Side-chain changes in a minibinder against a bacterial DUF86 domain-containing protein

The target is a bacterial DUF86 domain-containing protein with this sequence: MLRDSATLLDMLKAARLAVEFREGMDKGAFLNDPKTQSAILHQLLVLGEAAKRLSQEFREQHQKILWKKITGMRDKLIHEYDNVDLDEVWKTARSDIPRLIKQLEPLAPSKEENEP

The starting minibinder has this sequence: SSSRSSRDSRRERRFRRGLFFLMKIKALVGDAYWELVDAGLATPETTRLYRRAEEIYLALFHRLLEAMS

Structure prediction before any mutation:
């Protein structure tokens, strides 16, 4: 279904932006930069939102990806916004998201991705 | 530098709370929209309104981020 392909591209875009916003920054700088913190949180929200839109069939075919962890992250953000753990956000952006990008890239449409 | 005053901390907390509230609204609107799509109840008008809501969200989000600078 073309919806899953478009959704994967949305996930990759959000994930790549989250990594990009952290680039060149150490943890101390991140903890003292509310603008960067907010930009990364937004991309993590978008990422989890997109993961919820993927078909059940697609998620079942790619179970090495921890879909519930991704969607759970989004649910935590919208329900517990006053309790966001910035240390965990930093770890997510530095470690988990780069790993996710490597898992998602082979699944994204390659020929469709090259067309405007 | 000057960013460490208690007034700066209150302003930062207020902006962060606003951004989270805006993000929560975005997420719930999206949840409602995609439920309609999955049920076969979305129309072209429904989809157009959702895309407009996403544009408004993004514009507000960017304005709030610039205000934190």
């Amino acid at each position: 279904m073309l919806r899953d392909s478009a959704t994967l591209l949305d996930m990759l875009k959000a994930a790549r932006l989250a990594v990009e916003f952290r680039e060149g920054m150490d943890k101390g700088a991140f903890l003292n930069d509310p603008k960067t913190q907010s930009a990364i949180l937004h991309q993590l929200l978008v990422l989890g939102e997109a993961a919820k839109r993927l078909s059940q069939e697609f998620r079942e075919q790619h179970q090495k990806i921890l879909w519930k962890k991704i969607t759970g992250m989004r649910d935590k953000l919208i329900h517990e916004y006053d309790n966001v753990d910035l240390d965990e956000v930093w770890k997510t952006a530095r470690s988990d998201i780069p790993r996710l990008i490597k898992q998602l890239e082979p699944l994204a449409p390659s020929k469709e991705e090259n067309e405007p | 530098s000057s960013s460490r005053s208690s007034r700066d901390s209150r302003r930062e907390r207020r902006f962060r709370r606003g951004l989270f509230f805006l993000m929560k609204i975005k997420a719930l609107v999206g949840d409602a929209y995609w439920e309609l799509v999955d049920a076969g109840l979305a129309t072209p008008e429904t989809t157009r309104l959702y895309r407009r809501a996403e544009e408004i969200y993004l514009a507000l989000f960017h304005r709030l981020l610039e205000a934190m600078s």

All structures and effects on binding described here are computed predictions, and none comes from a laboratory measurement.

The first variant puts p.Phe61Asn into the binder's second helix, and predicted affinity falls sharply. Phe61 rests against target His42, whereas with asparagine the binder cannot be placed reliably on the target. A small polar amide is probably a poor substitute for the broad face of a ring. The starting sequence remains the working design.

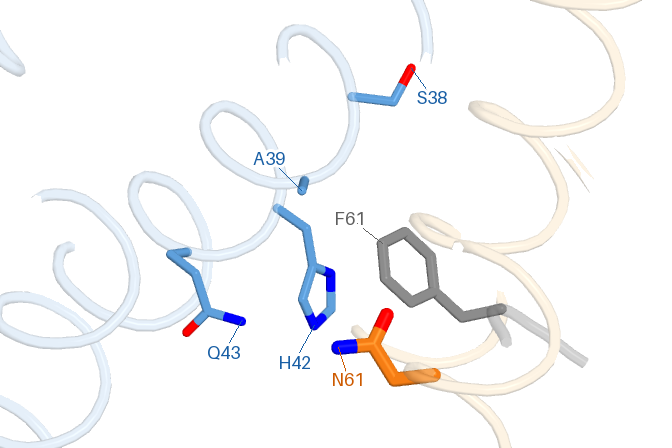
Binder p.Phe61Asn near target Ser38, Ala39, His42 and Gln43, with the old side chain gray, the new one orange and target residues blue. Each close-up shows one of several predicted models, with close polar atoms joined by dashes; some don't hold up in repeat predictions, and the text doesn't count them.

With p.Tyr57His, one turn earlier on that helix, predicted affinity falls. Binder Tyr57 both hydrogen-bonds to target His42 and lies against it. Histidine preserves the hydrogen bond but loses the packing, which suggests that the larger ring matters in its own right. Tyrosine stays.

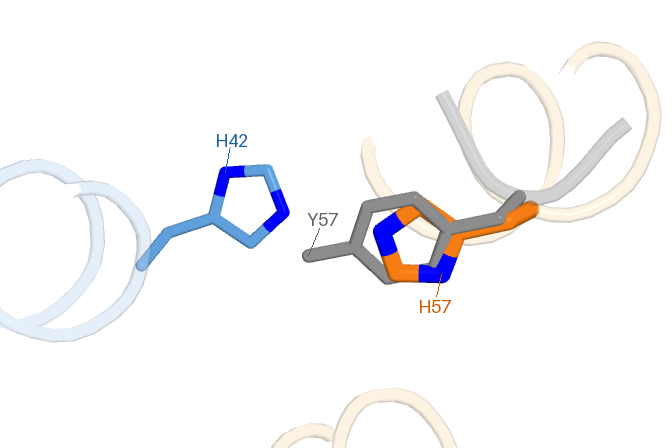
Binder p.Tyr57His beside target His42.

The mutation p.Phe61Gly lowers predicted affinity steeply. Glycine leaves no side chain to cover target His42, and no dependable binding arrangement emerges. Its flexibility may also weaken the binder's second helix. The working design keeps Phe61.

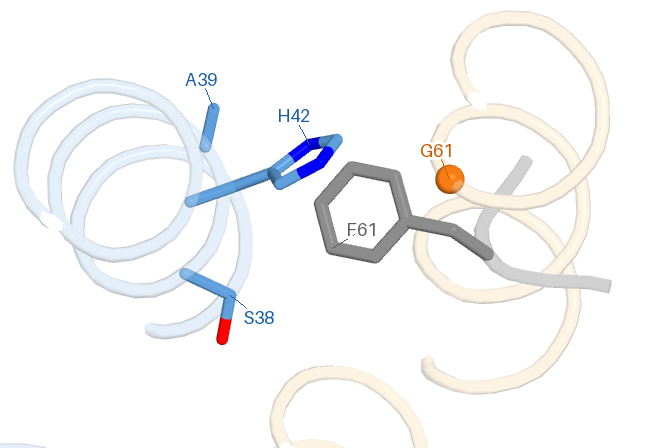
Binder p.Phe61Gly with target Ser38, Ala39 and His42.

In the binder's first helix, p.Phe20Met leaves predicted affinity about level. Methionine touches target Leu41, Tyr81 and Val84 just as phenylalanine does, and binder Lys24 gains contact with that same tyrosine. This nonpolar patch appears to accept a flexible hydrophobic chain as readily as a ring. With no clear advantage, the mutation is not adopted.

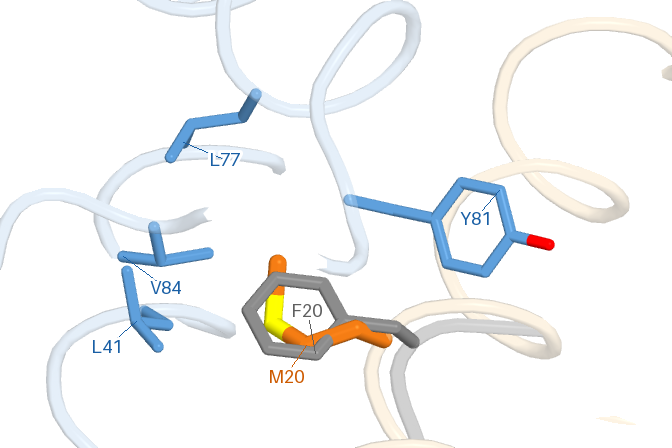
Binder p.Phe20Met among target Leu41, Leu77, Tyr81 and Val84.

The next variant carries p.Lys24Val, and predicted affinity falls. Valine retains the lysine's contact with target Ile78 and adds target Tyr81. Elsewhere, binder Met23 meets target Ser38, binder Asp31 forms a salt bridge with target Lys52, and binder Tyr50 hydrogen-bonds to target Glu49. These gains do not explain the decline, although valine's low preference for helices might contribute. Lys24 is retained.

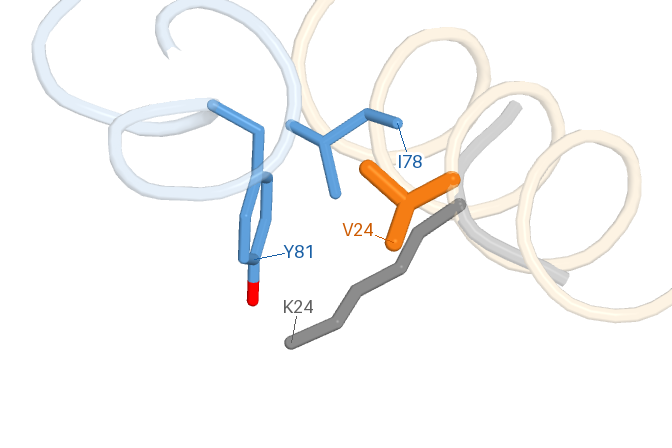
Binder p.Lys24Val next to target Ile78 and Tyr81.

Combining p.Phe20His, p.Trp34Phe and p.Met68Leu lowers predicted affinity. Binder His20 gives up target Leu41 and Val84, sits against Ile78 and Tyr81, and hydrogen-bonds to the target backbone at Leu77 and Ile78. Binder Phe34 keeps the tryptophan's contact with target Arg53 but not Arg3, while binder Leu68 still touches target Pro34. Binder Met23 also trades target Leu41 for Leu77. The lost packing may outweigh the new hydrogen bonds, but no single mutation can be blamed, and none is kept.

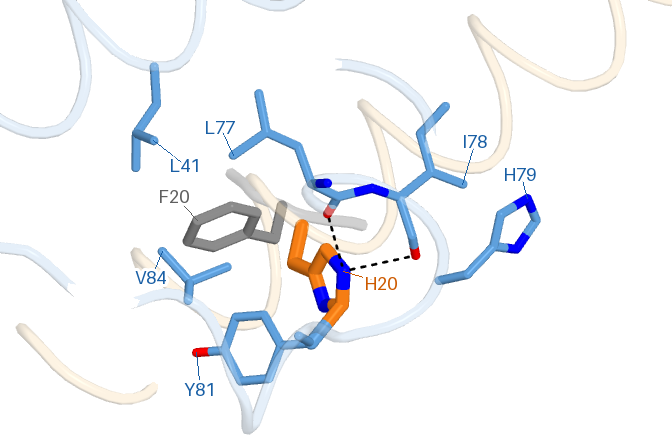
Binder p.Phe20His with target Leu41, Leu77, Ile78, His79, Tyr81 and Val84.

On its own, p.Lys26Arg makes predicted affinity fall. Either side chain forms a salt bridge from the binder's first helix to target Glu49, but arginine also brings its positive charge close to target Arg53. Repulsion between the two is a plausible cost, and the working design is unchanged.

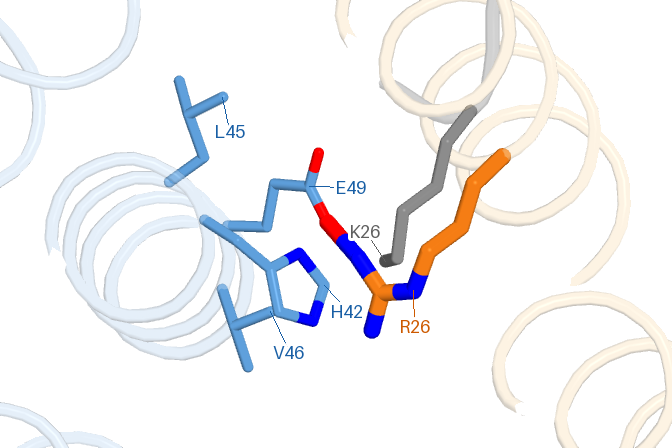
Binder p.Lys26Arg near target His42, Leu45, Val46 and Glu49.

Introducing p.Phe61Asp brings a large fall in predicted affinity. The ring that covers target His42 gives way to a short, charged side chain, and the modelled complex becomes uncertain. As with asparagine and glycine, the likely problem is the missing nonpolar surface. The variant is dropped.

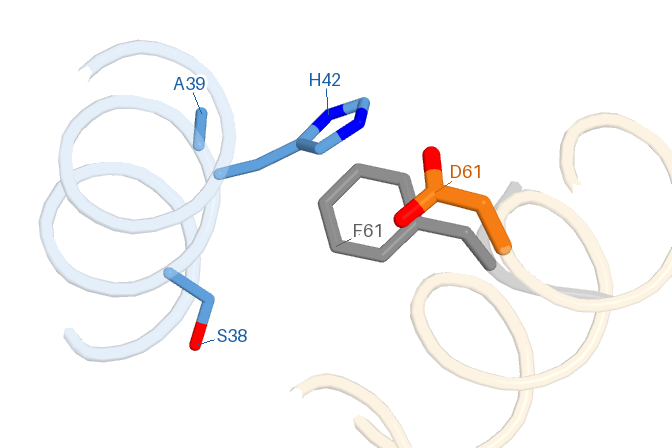
Binder p.Phe61Asp beside target Ser38, Ala39 and His42.

With p.Trp34Asp, predicted affinity falls. Trp34, on the binder's first helix, lies against target Arg3 and Arg53. An acid might seem a natural partner for arginines, yet the variant has no trustworthy placement in which to look for salt bridges. The arginines may be better served by a broad indole ring, which suits their flat, charged groups. Trp34 remains.

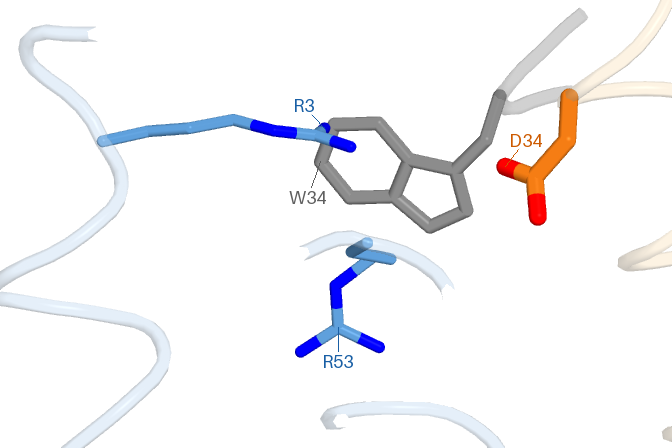
Binder p.Trp34Asp with target Arg3 and Arg53.

A variant joining p.Trp34Glu, p.Phe61His and p.Leu65Tyr shows a steep fall in predicted affinity. In the working design, binder Trp34 meets target Arg3 and Arg53, binder Phe61 meets target His42, and binder Leu65 meets target Lys35. The new complex is too uncertain for contacts to be assigned. The result agrees with earlier losses at binder positions 34 and 61, but says little about Tyr65 alone. All three mutations are discarded.

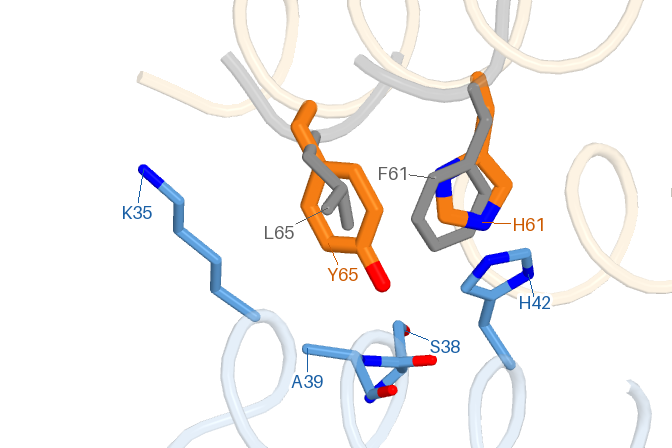
Binder p.Leu65Tyr and p.Phe61His, overlaid on the earlier design's pose, with target Lys35, Ser38, Ala39 and His42.

The mutation p.Tyr57Trp lowers predicted affinity. Tyrosine's hydrogen bond and packing with target His42 give way to a complex with no well-defined geometry. Since both a smaller and a larger ring fare worse, tyrosine seems to offer a suitable combination of size and hydroxyl position, and it stays.

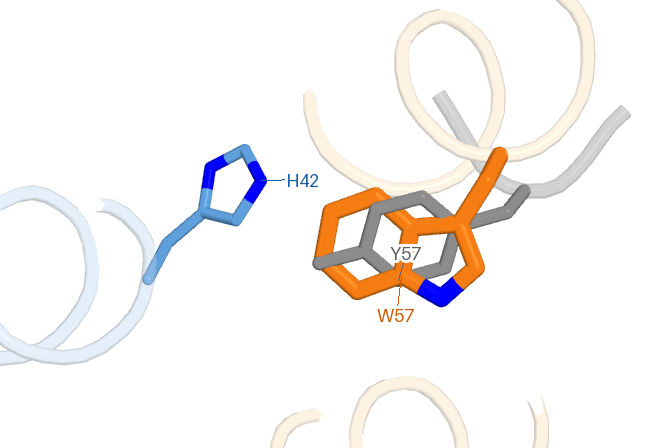
Binder p.Tyr57Trp next to target His42.

With p.Met23Phe, predicted affinity rises sharply. From the middle of the binder's first helix, phenylalanine contacts target Leu41, His42 and Leu45, the same partners that methionine has. Nearby, binder Phe20 exchanges target Leu41 for Leu77, and binder Glu12 leaves target Pro34. The identity of the partners does not account for so large a gain, but a broad, rigid ring may fill the space between them more fully and lose less freedom on binding. This variant becomes the working design.

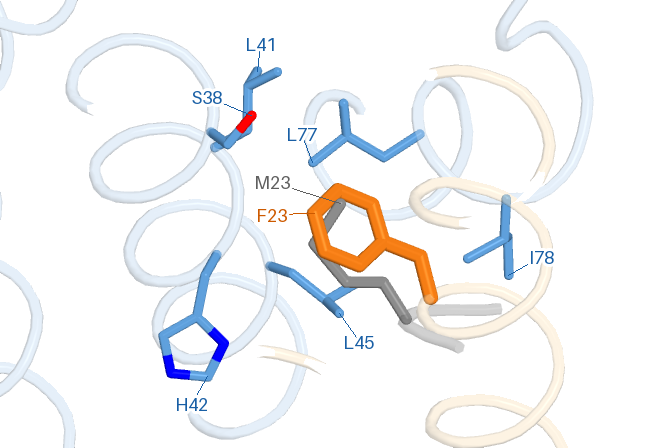
Binder p.Met23Phe among target Ser38, Leu41, His42, Leu45, Leu77 and Ile78.

Made in this new background, p.Phe23Val sends predicted affinity far down. Valine touches target His42 and Leu45 but no longer reaches Leu41, and the binder shifts. Binder Leu19 and Leu22 move against target His42, binder Phe20 trades target Leu77 and Val84 for Ile78, and the salt bridge from binder Lys26 to target Glu49 breaks. Hydrophobicity without reach is apparently insufficient, so Phe23 is kept.

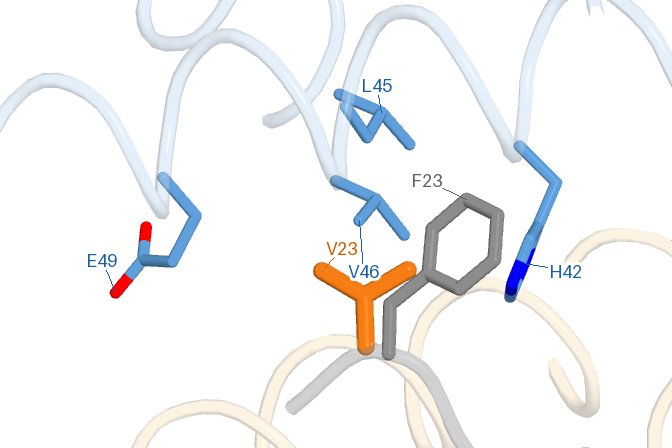
Binder p.Phe23Val, with the old binder overlaid on the new pose, near target His42, Leu45, Val46 and Glu49.

One helical turn along, p.Ala27Phe causes a large fall in predicted affinity. Binder Ala27 nestles against target Ile78, whereas phenylalanine meets target Val46, Glu49 and Ala50 in a displaced complex. Binder Phe61 gains target Ala39, but binder Phe23 loses target Leu41 and His42, and binder Phe20 loses target Leu77. The ring probably cannot fit where the methyl group sits and pushes its neighbors out of position. Alanine stays.

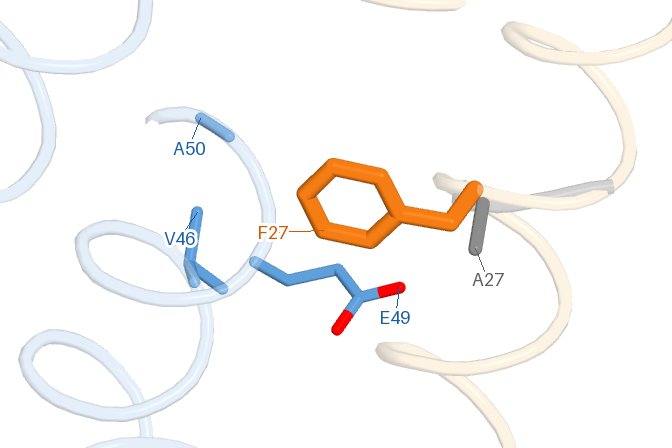
Binder p.Ala27Phe, with the old binder overlaid on the new pose, beside target Val46, Glu49 and Ala50.

When p.Phe23Leu, p.Val37Met and p.Phe61Tyr are made together, predicted affinity falls sharply. Beforehand, binder Phe23 covers target Leu41, His42 and Leu45, binder Phe61 covers target Ser38 and His42, and binder Val37 only grazes target Arg3. Afterward, no reliable complex is predicted. Altering both rings around target His42 is a likely cause, though the individual effects cannot be separated. The working design stands.

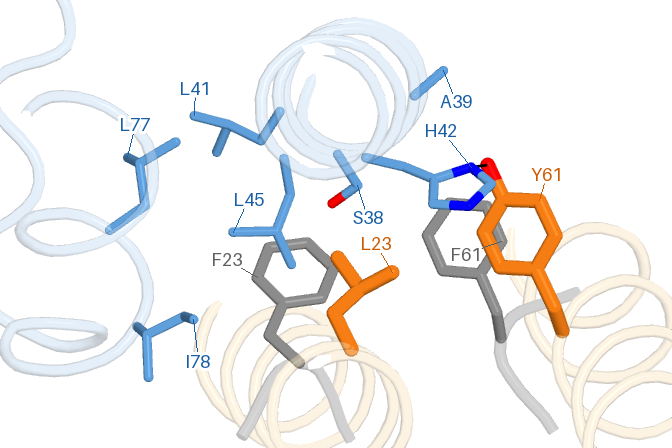
Binder p.Phe23Leu and p.Phe61Tyr with target Ser38, Ala39, Leu41, His42, Leu45, Leu77 and Ile78.

Combining p.Arg4Phe, p.Lys26Arg and p.Glu35Asp raises predicted affinity. Binder position 4, in a loop, and position 35, in the first helix, make no persistent contact with the target before or after. Binder Arg26 lies against target Glu49 and forms a salt bridge with it, as lysine does, so the contacts leave the gain unexplained. The close approach to target Arg53 seen with p.Lys26Arg alone is not evident here, but the background differs and arginine cannot be given the credit. All three mutations enter the working design.

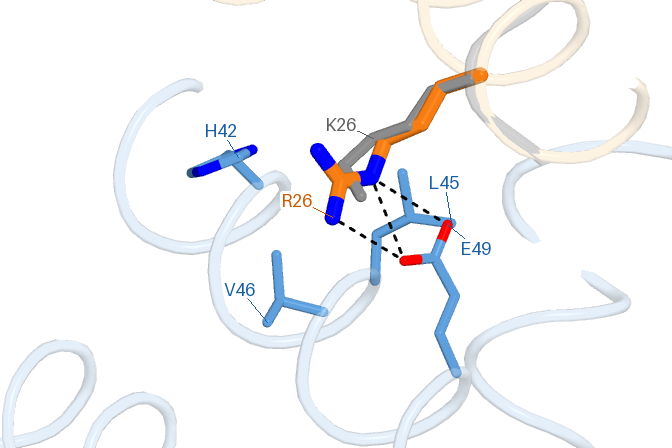
Binder p.Lys26Arg alongside target His42, Leu45, Val46 and Glu49.

With p.Arg16Gln, p.Gly18Ala and p.Met68Leu, predicted affinity falls steeply. Binder Gln16 brushes target Pro34 and Ser38, where the working design's arginine has no lasting contact, and binder position 18 stays out of the interface. Near the end of the binder's second helix, Leu68 meets target Lys35 in place of methionine's partners, Pro34 and Ser38. The binder shifts: its Glu12 regains target Pro34, its Leu19 and Phe61 leave target Ser38, and its Arg26 loses packing against target Glu49. Poorer coverage of target Ser38 may underlie the fall, but no one mutation is isolated, and the variant is set aside.

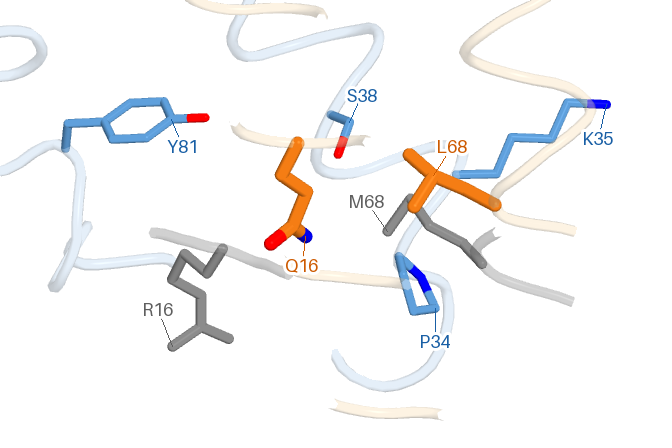
Binder p.Met68Leu and p.Arg16Gln near target Pro34, Lys35, Ser38 and Tyr81.

The best design overall carries p.Arg4Phe, p.Met23Phe, p.Lys26Arg and p.Glu35Asp. Its predicted affinity is far above that of the start, and its interface is modelled with confidence. Its sequence is: SSSFSSRDSRRERRFRRGLFFLFKIRALVGDAYWDLVDAGLATPETTRLYRRAEEIYLALFHRLLEAMS

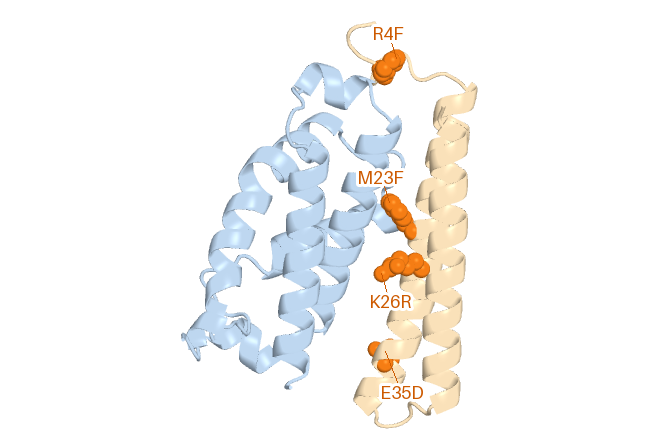
The whole final complex, with the target pale blue, the binder pale orange and side chains that differ from the start as orange spheres.

The predictions favor a binder that surrounds target His42 and its helical neighbors with aromatic side chains. Phenylalanine at binder position 23, spanning target Leu41, His42 and Leu45, gives the only gain traceable to a single mutation. The binder's second helix completes the cluster with Phe61 and with Tyr57, which supplies both packing and a hydrogen bond. Beside it, binder position 20 suits a large hydrophobic residue, phenylalanine or methionine, against target Tyr81 and Val84. Facing target Ile78, the binder fares better with Lys24 than with valine, and much better with the small Ala27 than with phenylalanine.

Around this core, the favored design pairs binder Arg26 with target Glu49, binder Asp31 with target Arg74, and binder Asp38 with target Arg3, although the two aspartates are never varied. Binder Trp34 offers a broad ring to target Arg3 and Arg53, while binder Leu19, Leu65 and Met68 cover the target's Pro34, Lys35 and Ser38. The predictions argue against small or polar replacements for binder Phe61, a short side chain at 23, bulk at 27, histidine or tryptophan at 57, and an acid at 34. They also disfavor changes that pick up new contacts while moving the binder out of its seat around target His42.